# Nanobody edits against a Blastomonas PIN domain protein

Target, a PIN domain protein from Blastomonas (possibly one domain of it): MQYLDTFVLVALLCREPRSEDVLTWLYRPETGPVAISKWTLVEFASALSLKLRTHSIAETDADRARAMLGDMLQNMLMVLPLTDRDFHDAAEFCAFWHLNLRGPDALHLAIASRLNLSLATFDRVQFVAAQHFDIPATIP

Starting nanobody: EVQLVESGGGLVQPGRSLTLSCAASGFTLSSYPTGWYRQAPGKQRELVAAIWGDLTVYADSVKGRFTISRDNAKNSIYLQMNSLRPEDTALYYCAAINLRLGSYYWGQGTQVTVSS

The site spans a helical stretch carrying target L23, L26 and Y27, another carrying M68, M72 and M76, and strand residues including V34. At the start, binder P33, Y37, L47, A50 and I97 surround target Y27. Binder W52 lies against target leucines and methionines, while binder L99 and R100 make backbone hydrogen bonds with target V34 and M76. Numbering is sequential along each chain, not by an antibody scheme.

All structures and outcomes here are computed rather than measured, so real binding may differ. Each design is made from and compared with the baseline, the best sequence so far, and its edits carry forward only where stated.

## Design 1: I51V/R100D/L101F

I51V/R100D/L101F is predicted to weaken binding. Binder positions 51 and 101 keep their contacts. In CDR3, D100 still pairs with the backbone of target M76, but trades a hydrogen bond to target L73 for one to M78. Binder L55 also leaves target R15. Replacing a long, positive side chain with a short acid may be the cost, though no edit is isolated.

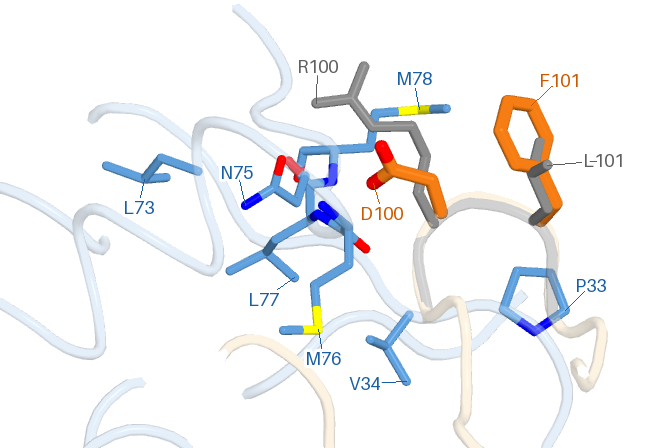
R100D and L101F near target P33, L73, M76, L77 and M78, with old side chains gray, new ones orange and target residues blue. These views use one predicted model apiece and draw its polar contacts as dashes; some don't hold up in repeat predictions, and the text doesn't count them.

## Design 2: A50W

A50W is predicted to weaken binding sharply. The CDR2 alanine sits against target Y27, and with tryptophan there the nanobody cannot be placed reliably. The likely reason is that a space suited to a methyl group cannot hold an indole ring.

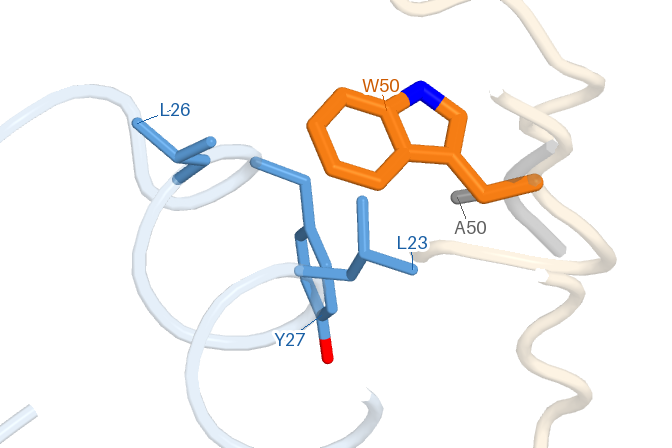
A50W beside target L23, L26 and Y27.

## Design 3: A50M/L99V/Y104W

Predicted binding weakens greatly with A50M/L99V/Y104W. The original residues touch target Y27, P29, V34 and M76, but the edited complex is too uncertain to show new contacts. Crowding at binder position 50 is again plausible, although the other edits may contribute.

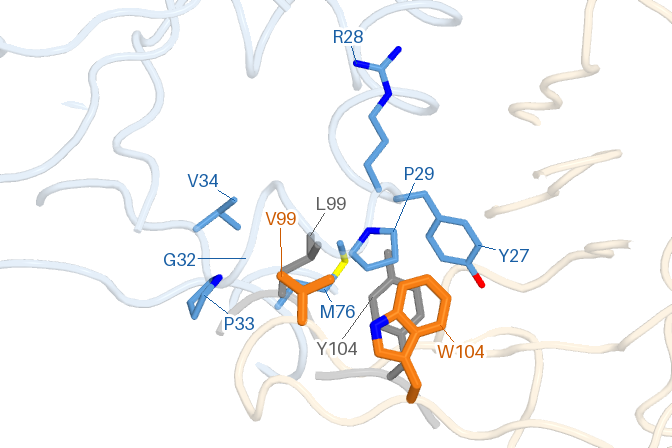
L99V and Y104W with target Y27, P29, V34 and M76.

## Design 4: V57L/I97Q

V57L/I97Q leaves predicted binding about unchanged. The longer L57 reaches target T24 as well as E20 and L23. Binder Q97 gives up packing against target Y27 and hydrogen-bonds to the backbone of target L26. Binder Y37 and I51 lose their hydrogen bonds to target Y27, and binder Y104 leaves target P29, so gains and losses may cancel.

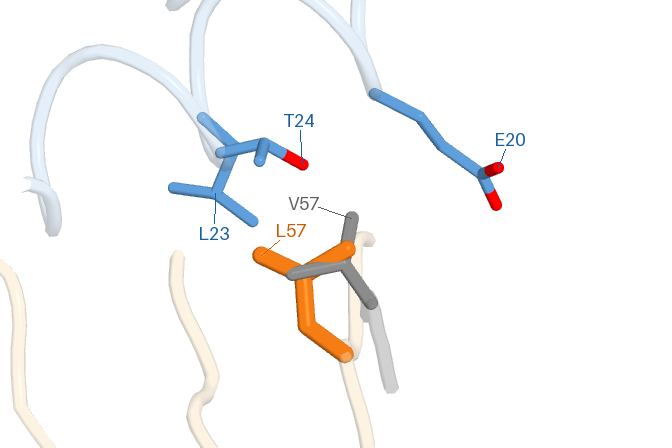
V57L alongside target E20, L23 and T24.

## Design 5: G53V/I97N

Together, G53V/I97N are predicted to weaken binding. Binder V53 rests on target M68, which glycine only grazed, while binder N97 swaps contact with target Y27 for a hydrogen bond to the target L26 backbone. Glutamine makes the same swap in design 4 with no net penalty, so the swap alone does not explain this result.

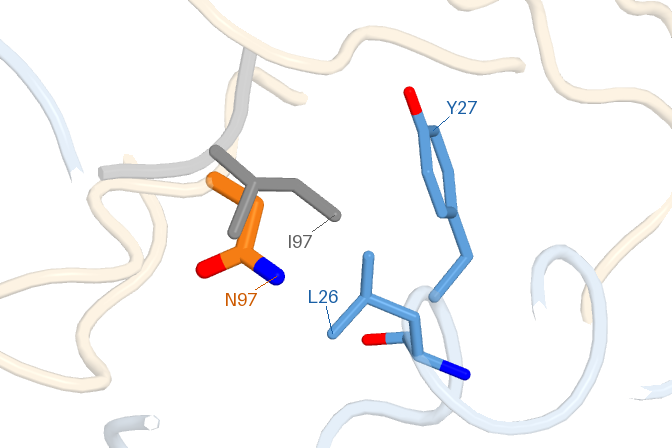
I97N next to target L26 and Y27.

## Design 6: W52M/L99V/Y104A

W52M/L99V/Y104A is expected to weaken binding. Methionine keeps much of the tryptophan's packing but loses target M76 and the hydrogen bond to target L12. Binder V99 adds target L26, whereas binder A104 loses the tyrosine's hold on target Y27 and P29. Removing two aromatic rings may outweigh the gains, though their separate effects are unknown.

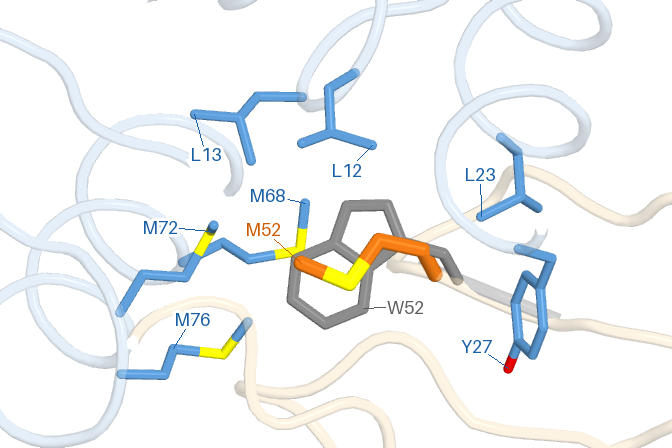
W52M among target L12, L23, M68, M72 and M76.

## Design 7: L99V

On its own, L99V is predicted to weaken binding. Valine keeps the backbone pairing with target V34 and still touches target V34 and M76, while neighboring binder R100 loses a hydrogen bond to target L77. The contacts change little, but the shorter, beta-branched side chain may fill this hydrophobic spot less well.

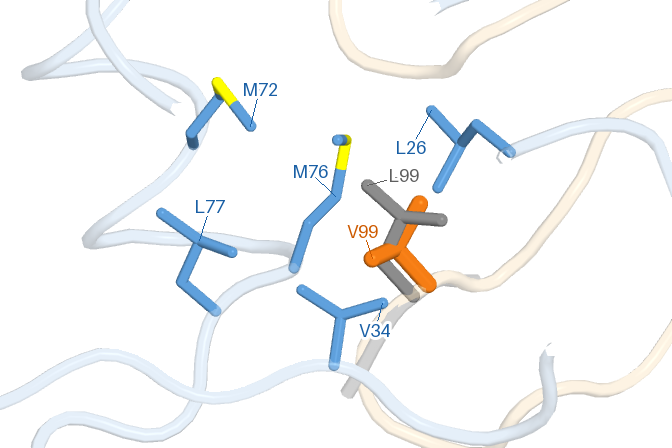
L99V with target L26, V34, M76 and L77.

## Design 8: A50K/L99M/L101A

A large weakening of binding is predicted for A50K/L99M/L101A. No dependable arrangement of the complex emerges to compare with the old contacts at target Y27, V34 and M76. Tryptophan, methionine and lysine at binder position 50 all accompany this result, which suggests a size limit beside target Y27.

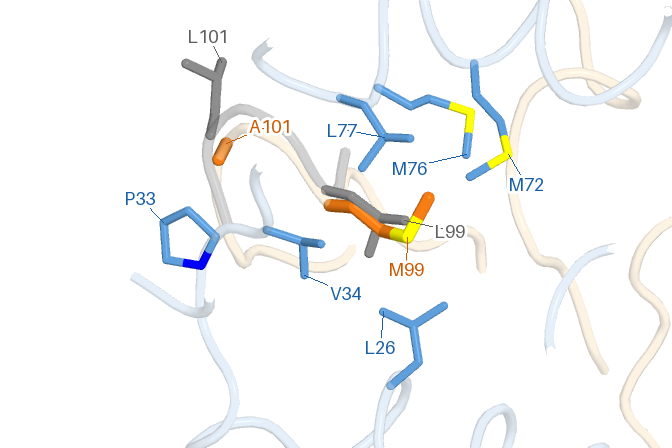
L99M and L101A near target P33, V34 and M76.

## Design 9: R100Y/G102S

R100Y/G102S weakens predicted binding. Binder S102 settles against target G32 and P33. Binder Y100 keeps the backbone pairing with target M76 and touches target M78, but lacks arginine's hydrogen bonds to the target backbone at L73 and L77. As in design 1, arginine's reach and multiple donors may be missed.

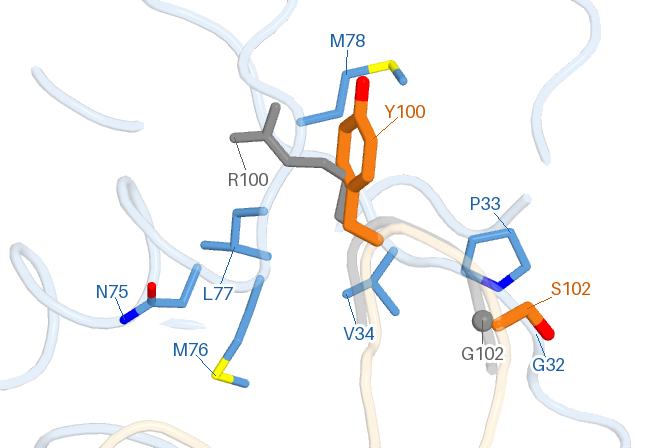
R100Y and G102S with target G32, P33, M76, L77 and M78.

## Design 10: T34Q/L55M/V57N

Predicted binding holds roughly steady with T34Q/L55M/V57N. Binder position 34 bonds to target Y27 through its backbone, and glutamine preserves this. Binder M55 keeps target R15 and exchanges S19 for L12. Binder N57 loses target L23 but hydrogen-bonds to target E20 and T24, suggesting that this patch accepts polar contacts too.

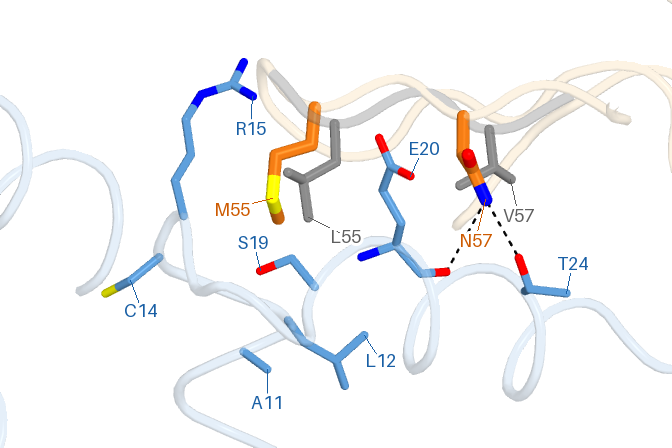
L55M and V57N beside target L12, R15, S19, E20 and T24.

## Design 11: S31N/D54E/N98D

S31N/D54E/N98D is predicted to strengthen binding, and all three edits enter the baseline. Binder E54, one methylene longer than aspartate, forms a salt bridge with target R64. Binder N31 remains peripheral and D98 has no stable contact, so the charge pair is a plausible but unisolated cause. Binder R100 loses its hydrogen bond to target L77, which makes that loss an unconvincing explanation for design 7.

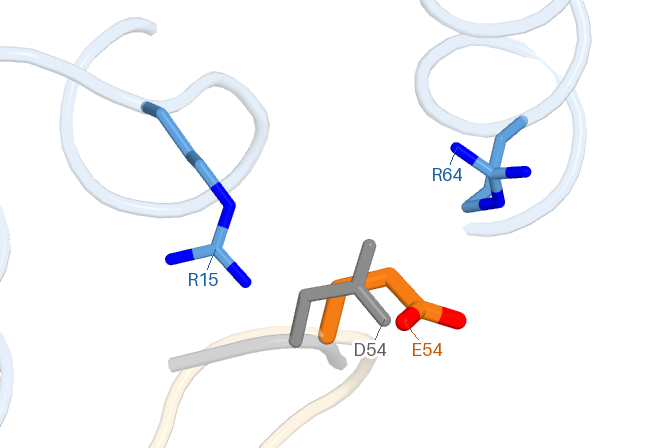
D54E with target R15 and R64.

## Design 12: P33I

P33I, in the binder's CDR1, is predicted to strengthen binding and joins the baseline. Proline touches target Y27 and M76, and isoleucine extends this to target L23 and L26. Its branched hydrocarbon probably covers the nonpolar helix face more fully. Backbone hydrogen bonds to target Y27 also shift from binder T34 and I51 to binder G35 and A95, suggesting that the tyrosine sits differently.

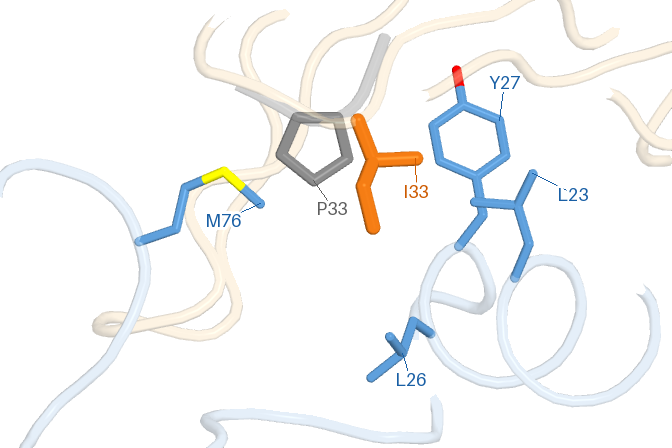
Binder P33I against target L23, L26, Y27 and M76.

## Design 13: W52L/Y104F

With W52L/Y104F, predicted binding strengthens, and both edits are kept. Binder L52 retains target L12 and M68 but gives up L23, M72 and M76. Binder F104 still lies along target Y27, R28 and P29, without tyrosine's hydrogen bonds, and binder Y32 regains target M76. These mostly reduced contacts do not readily explain the gain, and neither edit can take sole credit.

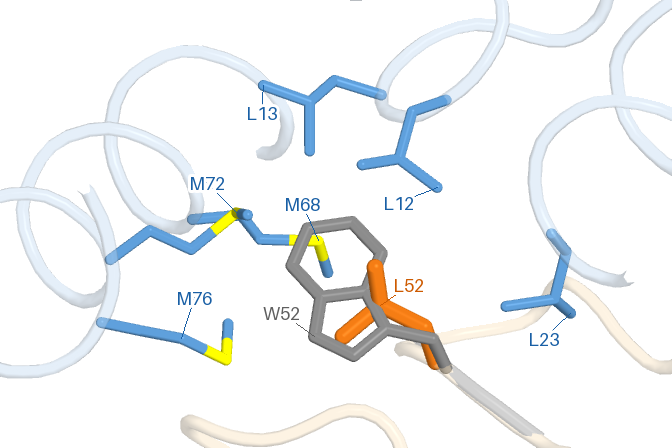
W52L among target L12, L23, M68, M72 and M76.

## Design 14: I33G/G35A

I33G/G35A is predicted to weaken binding. Lacking a side chain, binder G33 loses target L23 and L26 and only brushes Y27. Binder A35 touches target Y27 in place of a backbone hydrogen bond, while binder Y37 and L47 stop packing against it. The enclosure around that tyrosine appears to loosen.

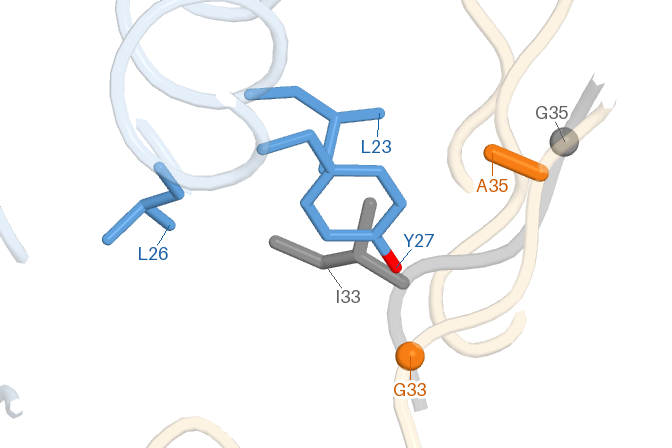
I33G and G35A near target L23, L26 and Y27.

## Design 15: G102Q/F104L

Binding is expected to weaken markedly with G102Q/F104L. Binder Q102 gains firmer contact with target G32 and P33, but binder L104 keeps only target P29, losing Y27 and R28. Leucine may be a poor substitute for a flat ring here, or CDR3 may need glycine's flexibility.

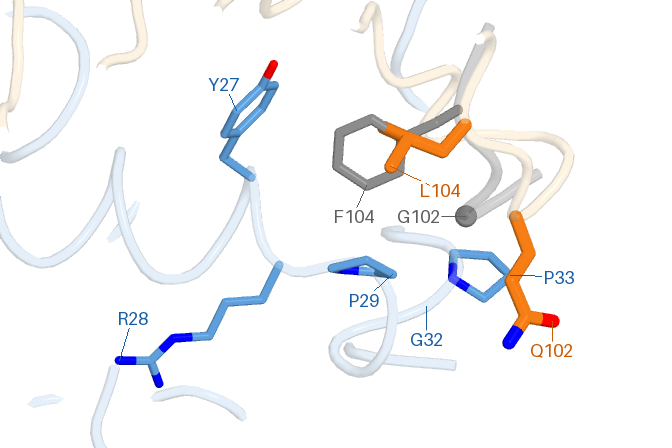
F104L and G102Q with target Y27, R28, P29, G32 and P33.

## Design 16: I33G/F104Y

I33G/F104Y is predicted to weaken binding greatly. Glycine again loses isoleucine's packing on the target helix. Binder Y104 hydrogen-bonds to the backbone of target Y27, but its ring rests only on target P29. The drop exceeds that of design 14, hinting that phenylalanine suits this baseline better, although the two designs also differ at binder position 35.

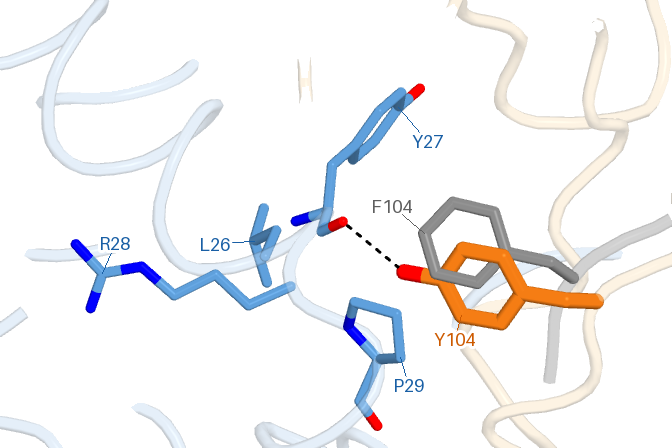
F104Y beside target L26, Y27, R28 and P29.

## The final sequence

Design 13 is the best overall. It carries S31N/P33I/W52L/D54E/N98D/Y104F, has a confidently modelled interface and is predicted to bind far more strongly than the start.

Final nanobody: EVQLVESGGGLVQPGRSLTLSCAASGFTLSNYITGWYRQAPGKQRELVAAILGELTVYADSVKGRFTISRDNAKNSIYLQMNSLRPEDTALYYCAAIDLRLGSFYWGQGTQVTVSS

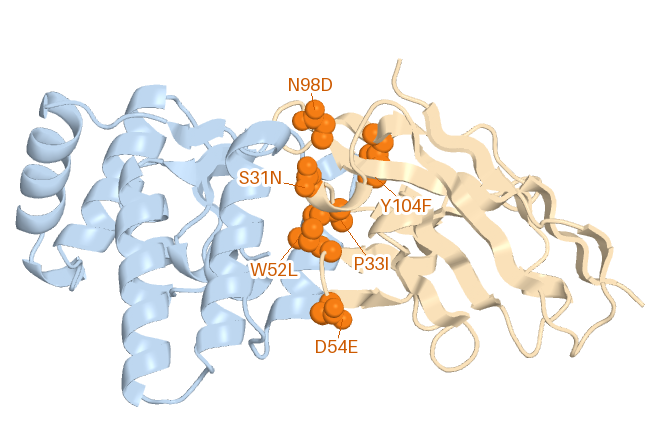
The whole final complex, with the target pale blue, the binder pale orange and side chains that differ from the start as orange spheres.

## What this target wants

The predictions favor a close, largely hydrophobic enclosure of target Y27, built from binder I33, Y37, L47, A50, I97 and F104. Single edits support isoleucine over proline at binder position 33, a small side chain at 50, and leucine over valine at 99, where CDR3 pairs with target V34.

Combined edits point more tentatively to phenylalanine at binder position 104, arginine at 100, leucine at 52 and glutamate at 54, although the salt bridge to target R64 is not among the final contacts. Binder positions 34, 55 and 57 appear tolerant. The predictions disfavor bulk at binder position 50, glycine at 33 and, less certainly, losing the ring at 104 or the glycine at 102.